Designing a minibinder for a Lactobacillaceae phage-associated protein

The target is a phage-associated protein from Lactobacillaceae, or possibly one domain of it.

Target sequence: MISVSKLISWFIVVNAQKQLEQPQAEKLTQMKLMFLLYYVQGTHLALYNEKAFSNDILAWKYGPAVALVHYRFRGKRVITDNVTTRDEVNYREVNQNDQLLRLVFEVQETFGDKTAAALSRQTMRERPWQATTPSGVIDPQVMKDYFQKHIVEFDD

Starting binder: MDEALRRIQRFIKYAERSPSEEIFLDGVQLDMDLLAYQRSPSAGSAEYVLGMLREAYAIVTDESIRRDLEEAIRAFEELREALRRAQ

The two are predicted to dock like this:
């Protein structure tokens, strides 16, 4: 497991780098970050039978959520205006873990260019959110089973 | 207070139907920050609601929605000040 704060930093830095290269690219929002973290967690459960980070994924009104992200970024829609030295250190640390890097990179490549509105609709159609009572904790086993069947494809 | 909440709810409904990603997301974020304020009213939680109201006001062009947002901002500024005095 890794601290979710390091994963948050990774996505913030990647988005900031994208903004430097493509100034009109969508800025990372609190909501999109929550969906990306959901896909990191579900993919890690499906591939490695354990959580990537310890935080619960909650079935909030607009899709899967991580409460720490909302708490940290309350009152803000866009979260990339202030990339810190700690964010850059955390980004490099994630990049030094080959397995984790491949996972977060694949999540970013697969889902990172979708709008938060599109991901909200997509995640609310998926069994993990659908099977959970409003505001309840999404069961990691339900996430693992769904991701193995529908998101992560095995070559074997 | 009740009128301010109704004006915010009108914006949230408007935002849910908006083709603008930015307006949609401001609506989502405001809905969540408002719920947190309602559960634990404080000058701090009111300030988070105000932050989202001001963000939305900066990008919405619909005149009726802008009037709703202006009135909600005014009401929450008063609420924040009242909560500061009570603390």
């Amino acid at each position: 497991m890794i601290s979710v704060s390091k994963l948050i930093s990774w996505f913030i830095v990647v988005n900031a780098q994208k903004q430097l290269e493509q100034p009109q690219a969508e800025k990372l929002t609190q909501m999109k970050l929550m969906f990306l973290l959901y896909y990191v967690q579900g993919t890690h459960l499906a591939l490695y039978n354990e959580k990537a980070f310890s935080n619960d994924i909650l079935a909030w009104k607009y899709g899967p959520a991580v409460a720490l992200v909302h708490y940290r970024f309350r009152g803000k829609r866009v979260i990339t205006d202030n990339v810190t030295t700690r964010d850059e250190v955390n980004y490099r640390e994630v990049n030094q873990n080959d397995q984790l890097l491949r996972l977060v990179f694949e999540v970013q490549e697969t889902f990172g260019d979708k709008t938060a509105a599109a991901l909200s609709r997509q995640t609310m159609r998926e069994r993990p959110w659908q099977a959970t009572t409003p505001s309840g904790v999404i069961d990691p086993q339900v996430m693992k089973d769904y991701f193995q069947k529908h998101i992560v494809e095995f070559d074997d | 207070m009740d009128e301010a909440l109704r004006r915010i709810q009108r914006f949230i409904k408007y935002a849910e139907r908006s083709p603008s990603e930015e307006i949609f997301l401001d609506g989502v974020q405001l809905d969540m920050d408002l719920l947190a304020y309602q559960r634990s009213p404080s000058a701090g939680s009111a300030e988070y609601v105000l932050g989202m109201l001001r963000e939305a006001y900066a990008i919405v062009t619909d005149e009726s929605i802008r009037r709703d947002l202006e009135e909600a901002i005014r009401a929450f500024e008063e609420l924040r000040e009242a909560l500061r005095r009570a603390q």

All structures and outcomes here are predicted by a model, and none comes from an experiment.

1. Leu25, on the binder's second helix, rests against the target's Thr29, Met31, Arg77 and Ala116. What does the mutation L25W do? It makes the design far less likely to bind, by the model. No reliable bound arrangement emerges, so there are no contacts to inspect, but tryptophan is plausibly too bulky for this space.

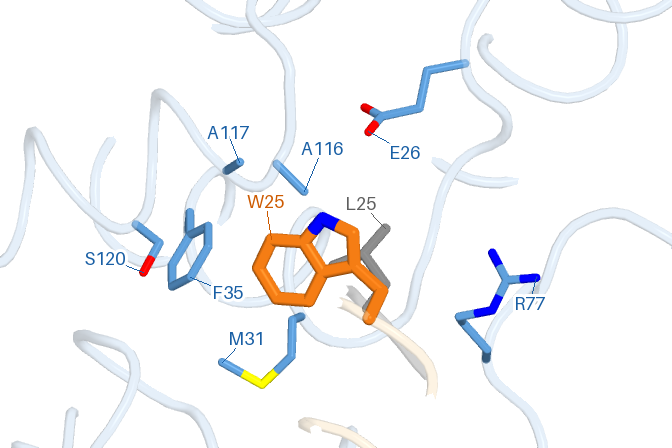
L25W near target Met31, Arg77 and Ala116, with the old side chain gray, the new one orange and target residues blue. In every panel, a dashed line is a polar contact in that particular model; the text goes by what most predictions agree on, which may be fewer bonds.

2. Binder Gln29, one turn along, hydrogen-bonds to the target's Gln30 and His70. How does Q29S fare? It is expected to reduce affinity. Serine only grazes target Gln30, Lys76 and Arg77, and binder Glu21 loses its packing against target Ala116. The short side chain seems to give up the hydrogen bonds without supplying anything in return.

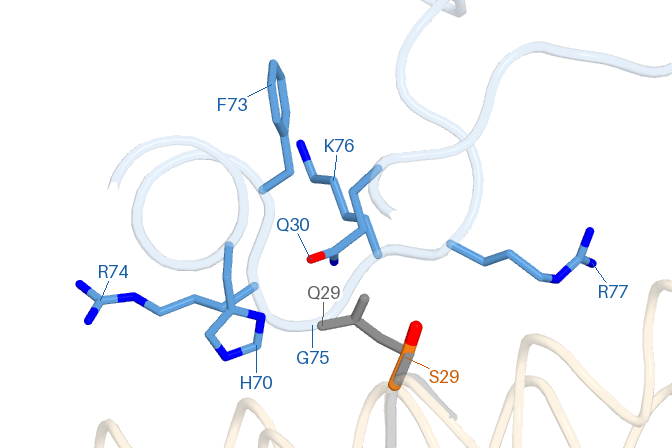
Q29S beside target Gln30, His70, Lys76 and Arg77.

3. What if L25F puts a single aromatic ring where binder Leu25 meets target Thr29, Met31, Arg77 and Ala116? Predicted affinity falls steeply. Again the model cannot place the binder with confidence. Together with tryptophan, this suggests that the site has no room for a large, rigid ring.

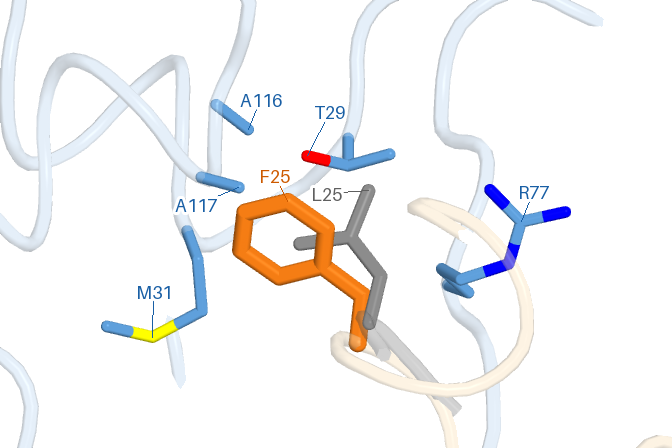
L25F among target Thr29, Met31, Arg77 and Ala116.

4. Q29L removes the binder amide that hydrogen-bonds to target Gln30 and His70. What follows? The design is more likely to bind, by the model, and becomes the parent sequence for the next round. Leucine packs against target Gln30, Met31 and Arg77. Covering their nonpolar portions is probably worth more than hydrogen bonds that water could also provide.

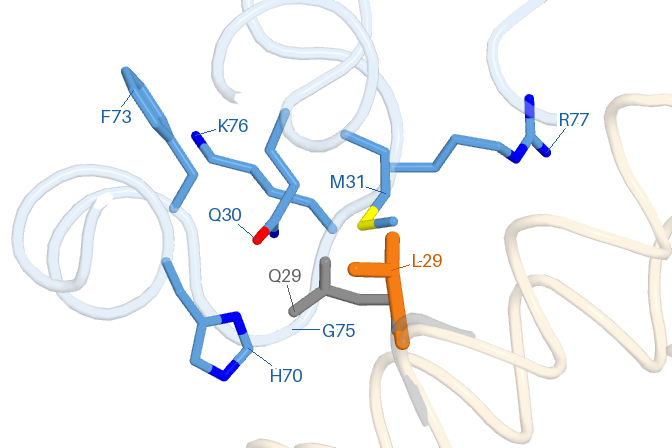
Q29L with target Gln30, Met31, His70 and Arg77.

5. Glu21, early in the binder's second helix, lies against target Thr115 and Ala116 and hydrogen-bonds to the backbone of Ala116 and Ala117, near the like-charged Glu26. What comes of shortening it with E21D? A large loss of affinity is expected. Aspartate touches and hydrogen-bonds to target Thr115 and remains near Glu26, but the backbone bonds disappear. In this parent sequence, it apparently cannot settle within their reach.

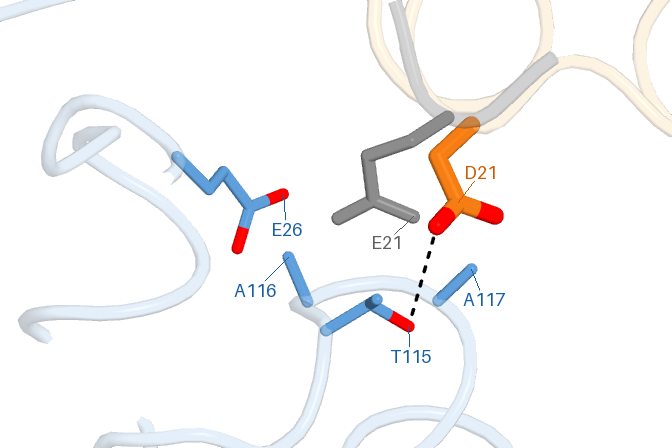
E21D near target Glu26, Thr115, Ala116 and Ala117.

6. On the binder's third helix, Glu55 touches target Lys76 and holds Arg77 through a salt bridge and a hydrogen bond to its backbone. Does E55D matter? Predicted affinity hardly moves, and the parent sequence stays. Aspartate retains only the salt bridge, and binder Asp26 stops packing against target Arg77. The charge pairing may be what counts most here.

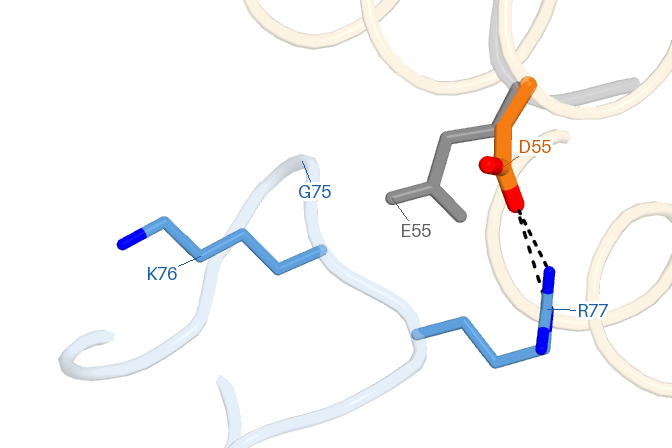
E55D beside target Lys76 and Arg77.

7. Phe24, on the binder's second helix, leans on target Ala117. How does F24L compare? Binding becomes far less likely, by the model. Leucine still meets Ala117, although binder Glu21 loses its packing against target Ala116. These small changes do not fully explain the drop; perhaps the broad ring helps seat this end of the helix.

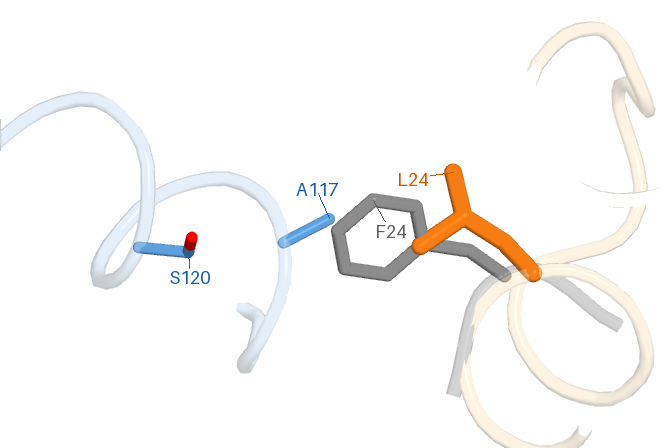
F24L with target Ala117 and Ser120.

8. What happens when E55F replaces the binder acid that touches target Lys76 and pairs with Arg77? The mutation is expected to reduce affinity sharply. Phenylalanine lies against Arg77, with a backbone hydrogen bond but no salt bridge. Binder Glu22 and Leu25 also lose their packing against Arg77, as does Leu29 against target Met31. New contacts from binder Glu16 to target Tyr62 and binder Asp33 to target Arg74 apparently cannot offset the missing charge and disturbed packing.

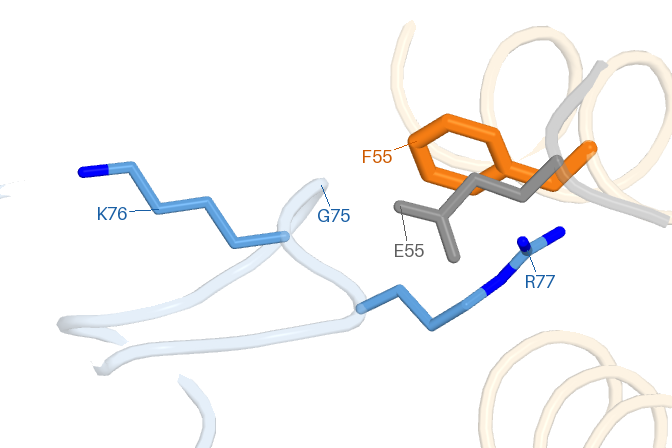
E55F beside target Gly75, Lys76 and Arg77.

9. L25V shrinks the binder side chain lying among target Thr29, Met31, Arg77 and Ala116. Which way does the prediction go? It is expected to enhance affinity, and joins Q29L in the parent sequence. Valine keeps all those neighbours except Ala116, while target Met31 now meets binder Phe24 instead of Leu29. A compact residue probably lets the helix settle more comfortably, consistent with the poor showing of both aromatics.

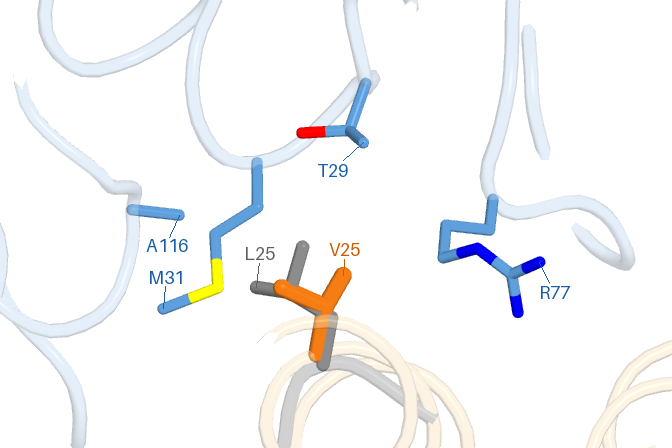
L25V among target Thr29, Met31, Arg77 and Ala116.

10. Further along the second helix, binder Met32 contacts target Trp60 and His70. What is the effect of M32Y? By the model, the design is more likely to bind, so the mutation is carried forward. Tyrosine keeps both contacts, packs against target Tyr62 and hydrogen-bonds to its backbone. Binder Glu16 also gains packing against Tyr62, and binder Phe24 against target Ser120. This aromatic patch seems to suit a ring with a polar tip.

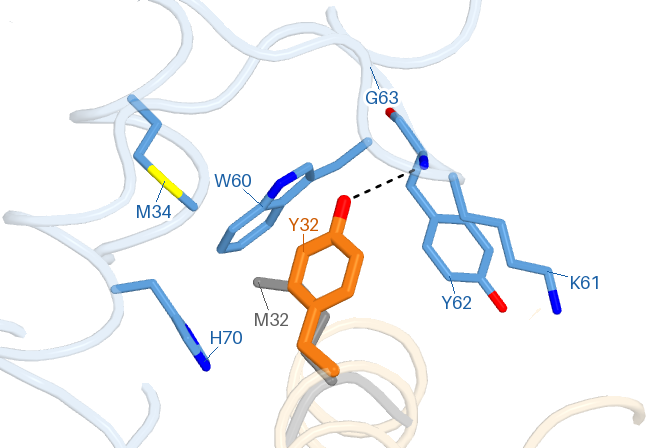
M32Y with target Trp60, Tyr62 and His70.

11. Binder Glu22, on the second helix, lies along target Arg77 and forms a salt bridge with it. What does E22D change? Expected affinity is about the same, and Glu22 stays. Aspartate makes both interactions too, suggesting that either acid can reach the arginine.

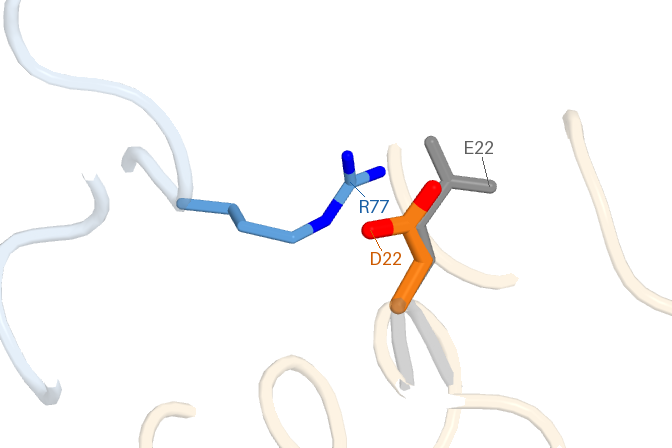
E22D next to target Arg77.

12. Binder Phe24 now touches target Met31, Ala117 and Ser120. What does adding a hydroxyl through F24Y do? The design is about as likely to bind, by the model, and is not adopted. Tyrosine preserves the packing and hydrogen-bonds to Ser120. That bond may only repay the cost of removing water from the hydroxyl.

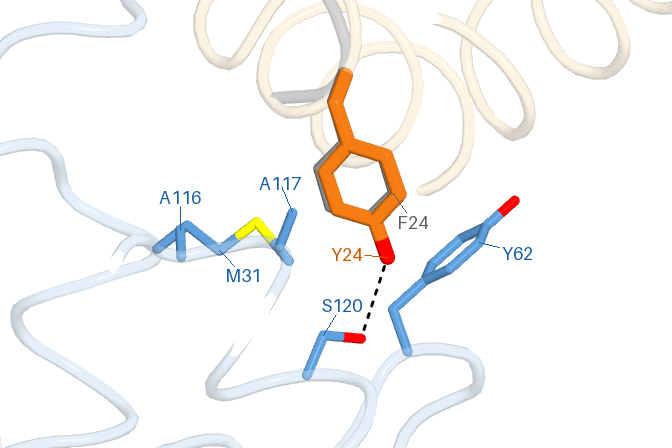
F24Y near target Met31, Ala117 and Ser120.

13. With binder Leu29 against target Gln30 and Arg77, how does L29M perform? Predicted affinity holds level, so leucine remains. Methionine keeps target Gln30 and trades Arg77 for Met31. Two hydrophobic side chains of similar size appear to cover this surface comparably.

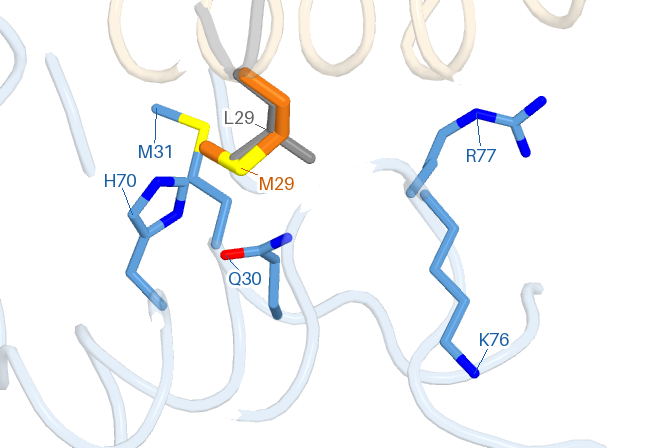
L29M beside target Gln30, Met31 and Arg77.

14. In the current parent sequence, binder Val25 sits against target Met31 and Arg77. What if V25T introduces a polar group? No real change in affinity is expected, and valine is retained. Threonine has nearly the same branched shape and makes the same contacts, so size probably matters more here than strict hydrophobicity.

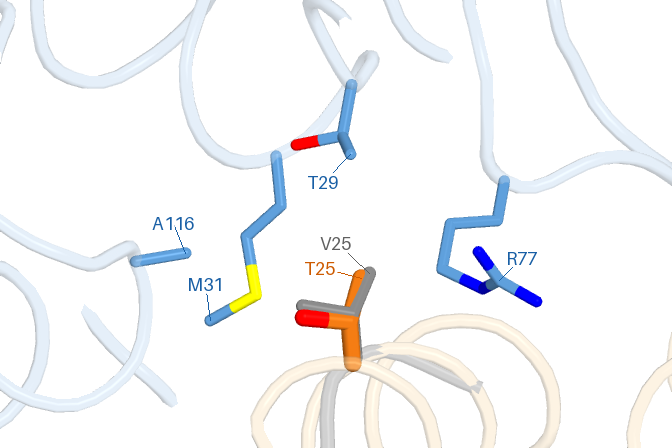
V25T among target Thr29, Met31 and Arg77.

15. Arg39, late in the binder's second helix, has no lasting contact with the target. Does R39K alter the outlook? The model finds binding about equally likely, leaving the parent sequence in place. Lysine finds no regular partner either, and it preserves the charge, which presumably explains the indifference.

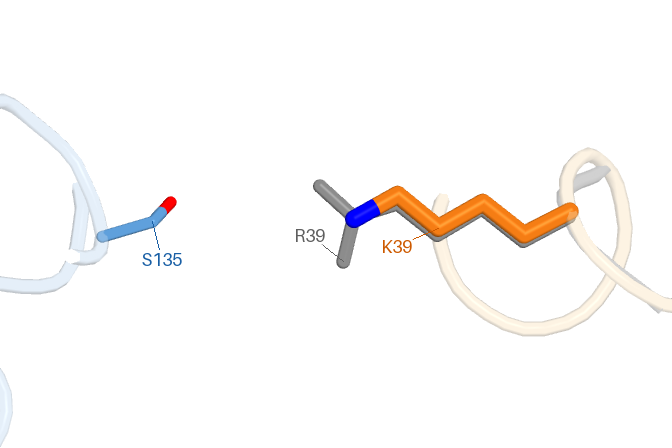
R39K shown with target Ser135.

16. From the binder's first helix, Glu16 touches and hydrogen-bonds to target Tyr62. What results from E16V? Predicted affinity is essentially unchanged, and Glu16 is kept. Valine still rests against Tyr62 without the hydrogen bond, implying that the bond adds little or that nonpolar contact compensates.

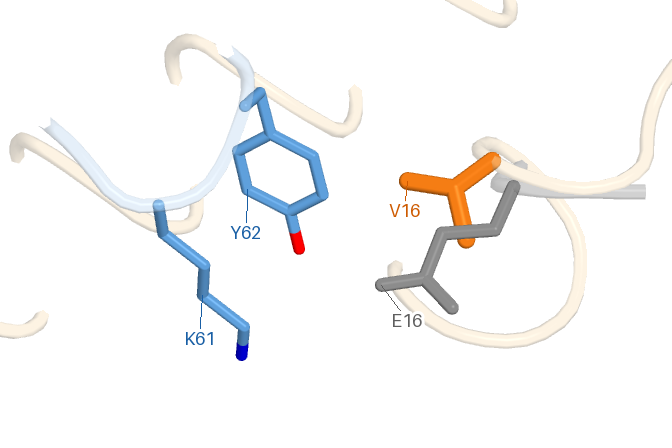
E16V near target Lys61 and Tyr62.

17. Gly51, on the binder's third helix, just brushes target Gly75. What does a long side chain do there in G51K? It leaves expected affinity much as it was and is not taken up. Lysine packs against Gly75, and binder Glu21 against target Glu26. However, binder Asp33 loses its hydrogen bond to the Gly75 backbone, and binder Tyr48 and Met52 lose packing against target Gly75 and Lys76, respectively. The gains and losses may cancel.

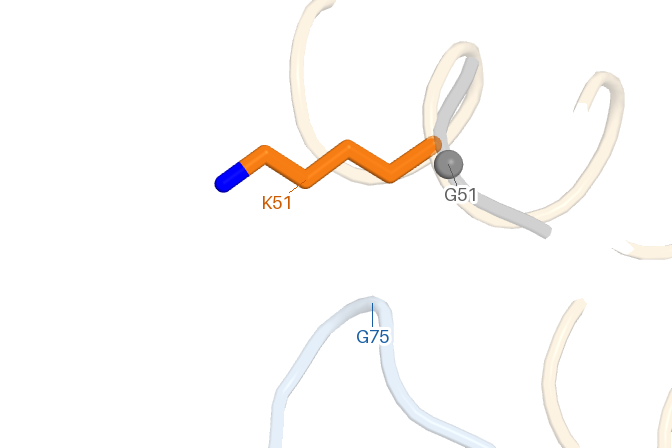
G51K next to target Gly75.

18. Binder Glu21 still touches target Thr115 and Ala116 and bonds to the backbone of Ala116 and Ala117, near Glu26. What does E21D do now that the parent sequence includes L25V+M32Y? Predicted affinity stays about the same, and glutamate remains. Unlike in round 5, aspartate keeps all these contacts. The intervening mutations may seat the helix so that a shorter acid can reach, which would make the backbone bonds more important than the choice of acid.

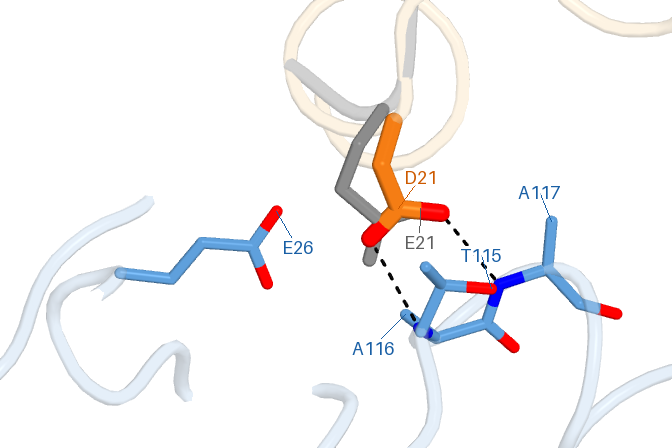
E21D with target Glu26, Thr115, Ala116 and Ala117.

The best design comes from round 10 and carries L25V+Q29L+M32Y. By the model, it is far more likely to bind than the starting binder, and its interface is predicted with confidence.

Final sequence: MDEALRRIQRFIKYAERSPSEEIFVDGVLLDYDLLAYQRSPSAGSAEYVLGMLREAYAIVTDESIRRDLEEAIRAFEELREALRRAQ

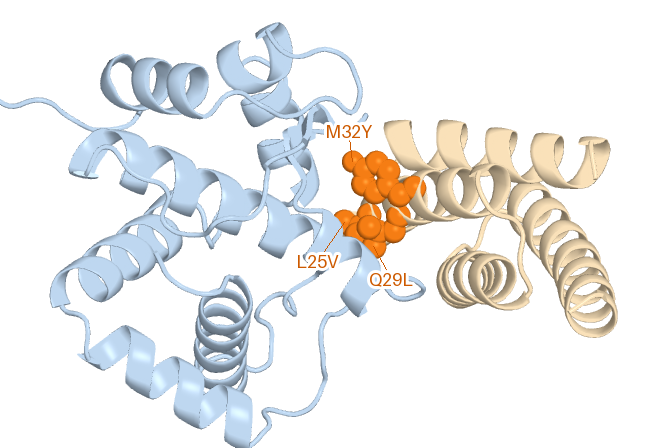
The whole final complex, with the target pale blue, the binder pale orange and the side chains changed by L25V+Q29L+M32Y as orange spheres.

The predictions favor an interface carried by the binder's second helix. Around target Met31, they prefer an aromatic ring at binder position 24, a compact valine or threonine at 25, and leucine or methionine at 29. Tyrosine at 32 suits the target's Trp60, Tyr62 and His70. Binder Val28 and Asp31 also meet Tyr62, though neither is varied.

Polar contacts flank this core. Acids at binder positions 22, 26 and, on the third helix, 55 pair with target Arg77, with either length tolerated at 22 and 55. Position 21 calls for an acid that reaches the backbone of target Ala116 and Ala117, which glutamate does more dependably. The mutations tried at binder positions 16, 39 and 51 make little predicted difference. The predictions argue against bulky aromatics at 25, leucine at 24, serine at 29 and phenylalanine in place of the acid at 55.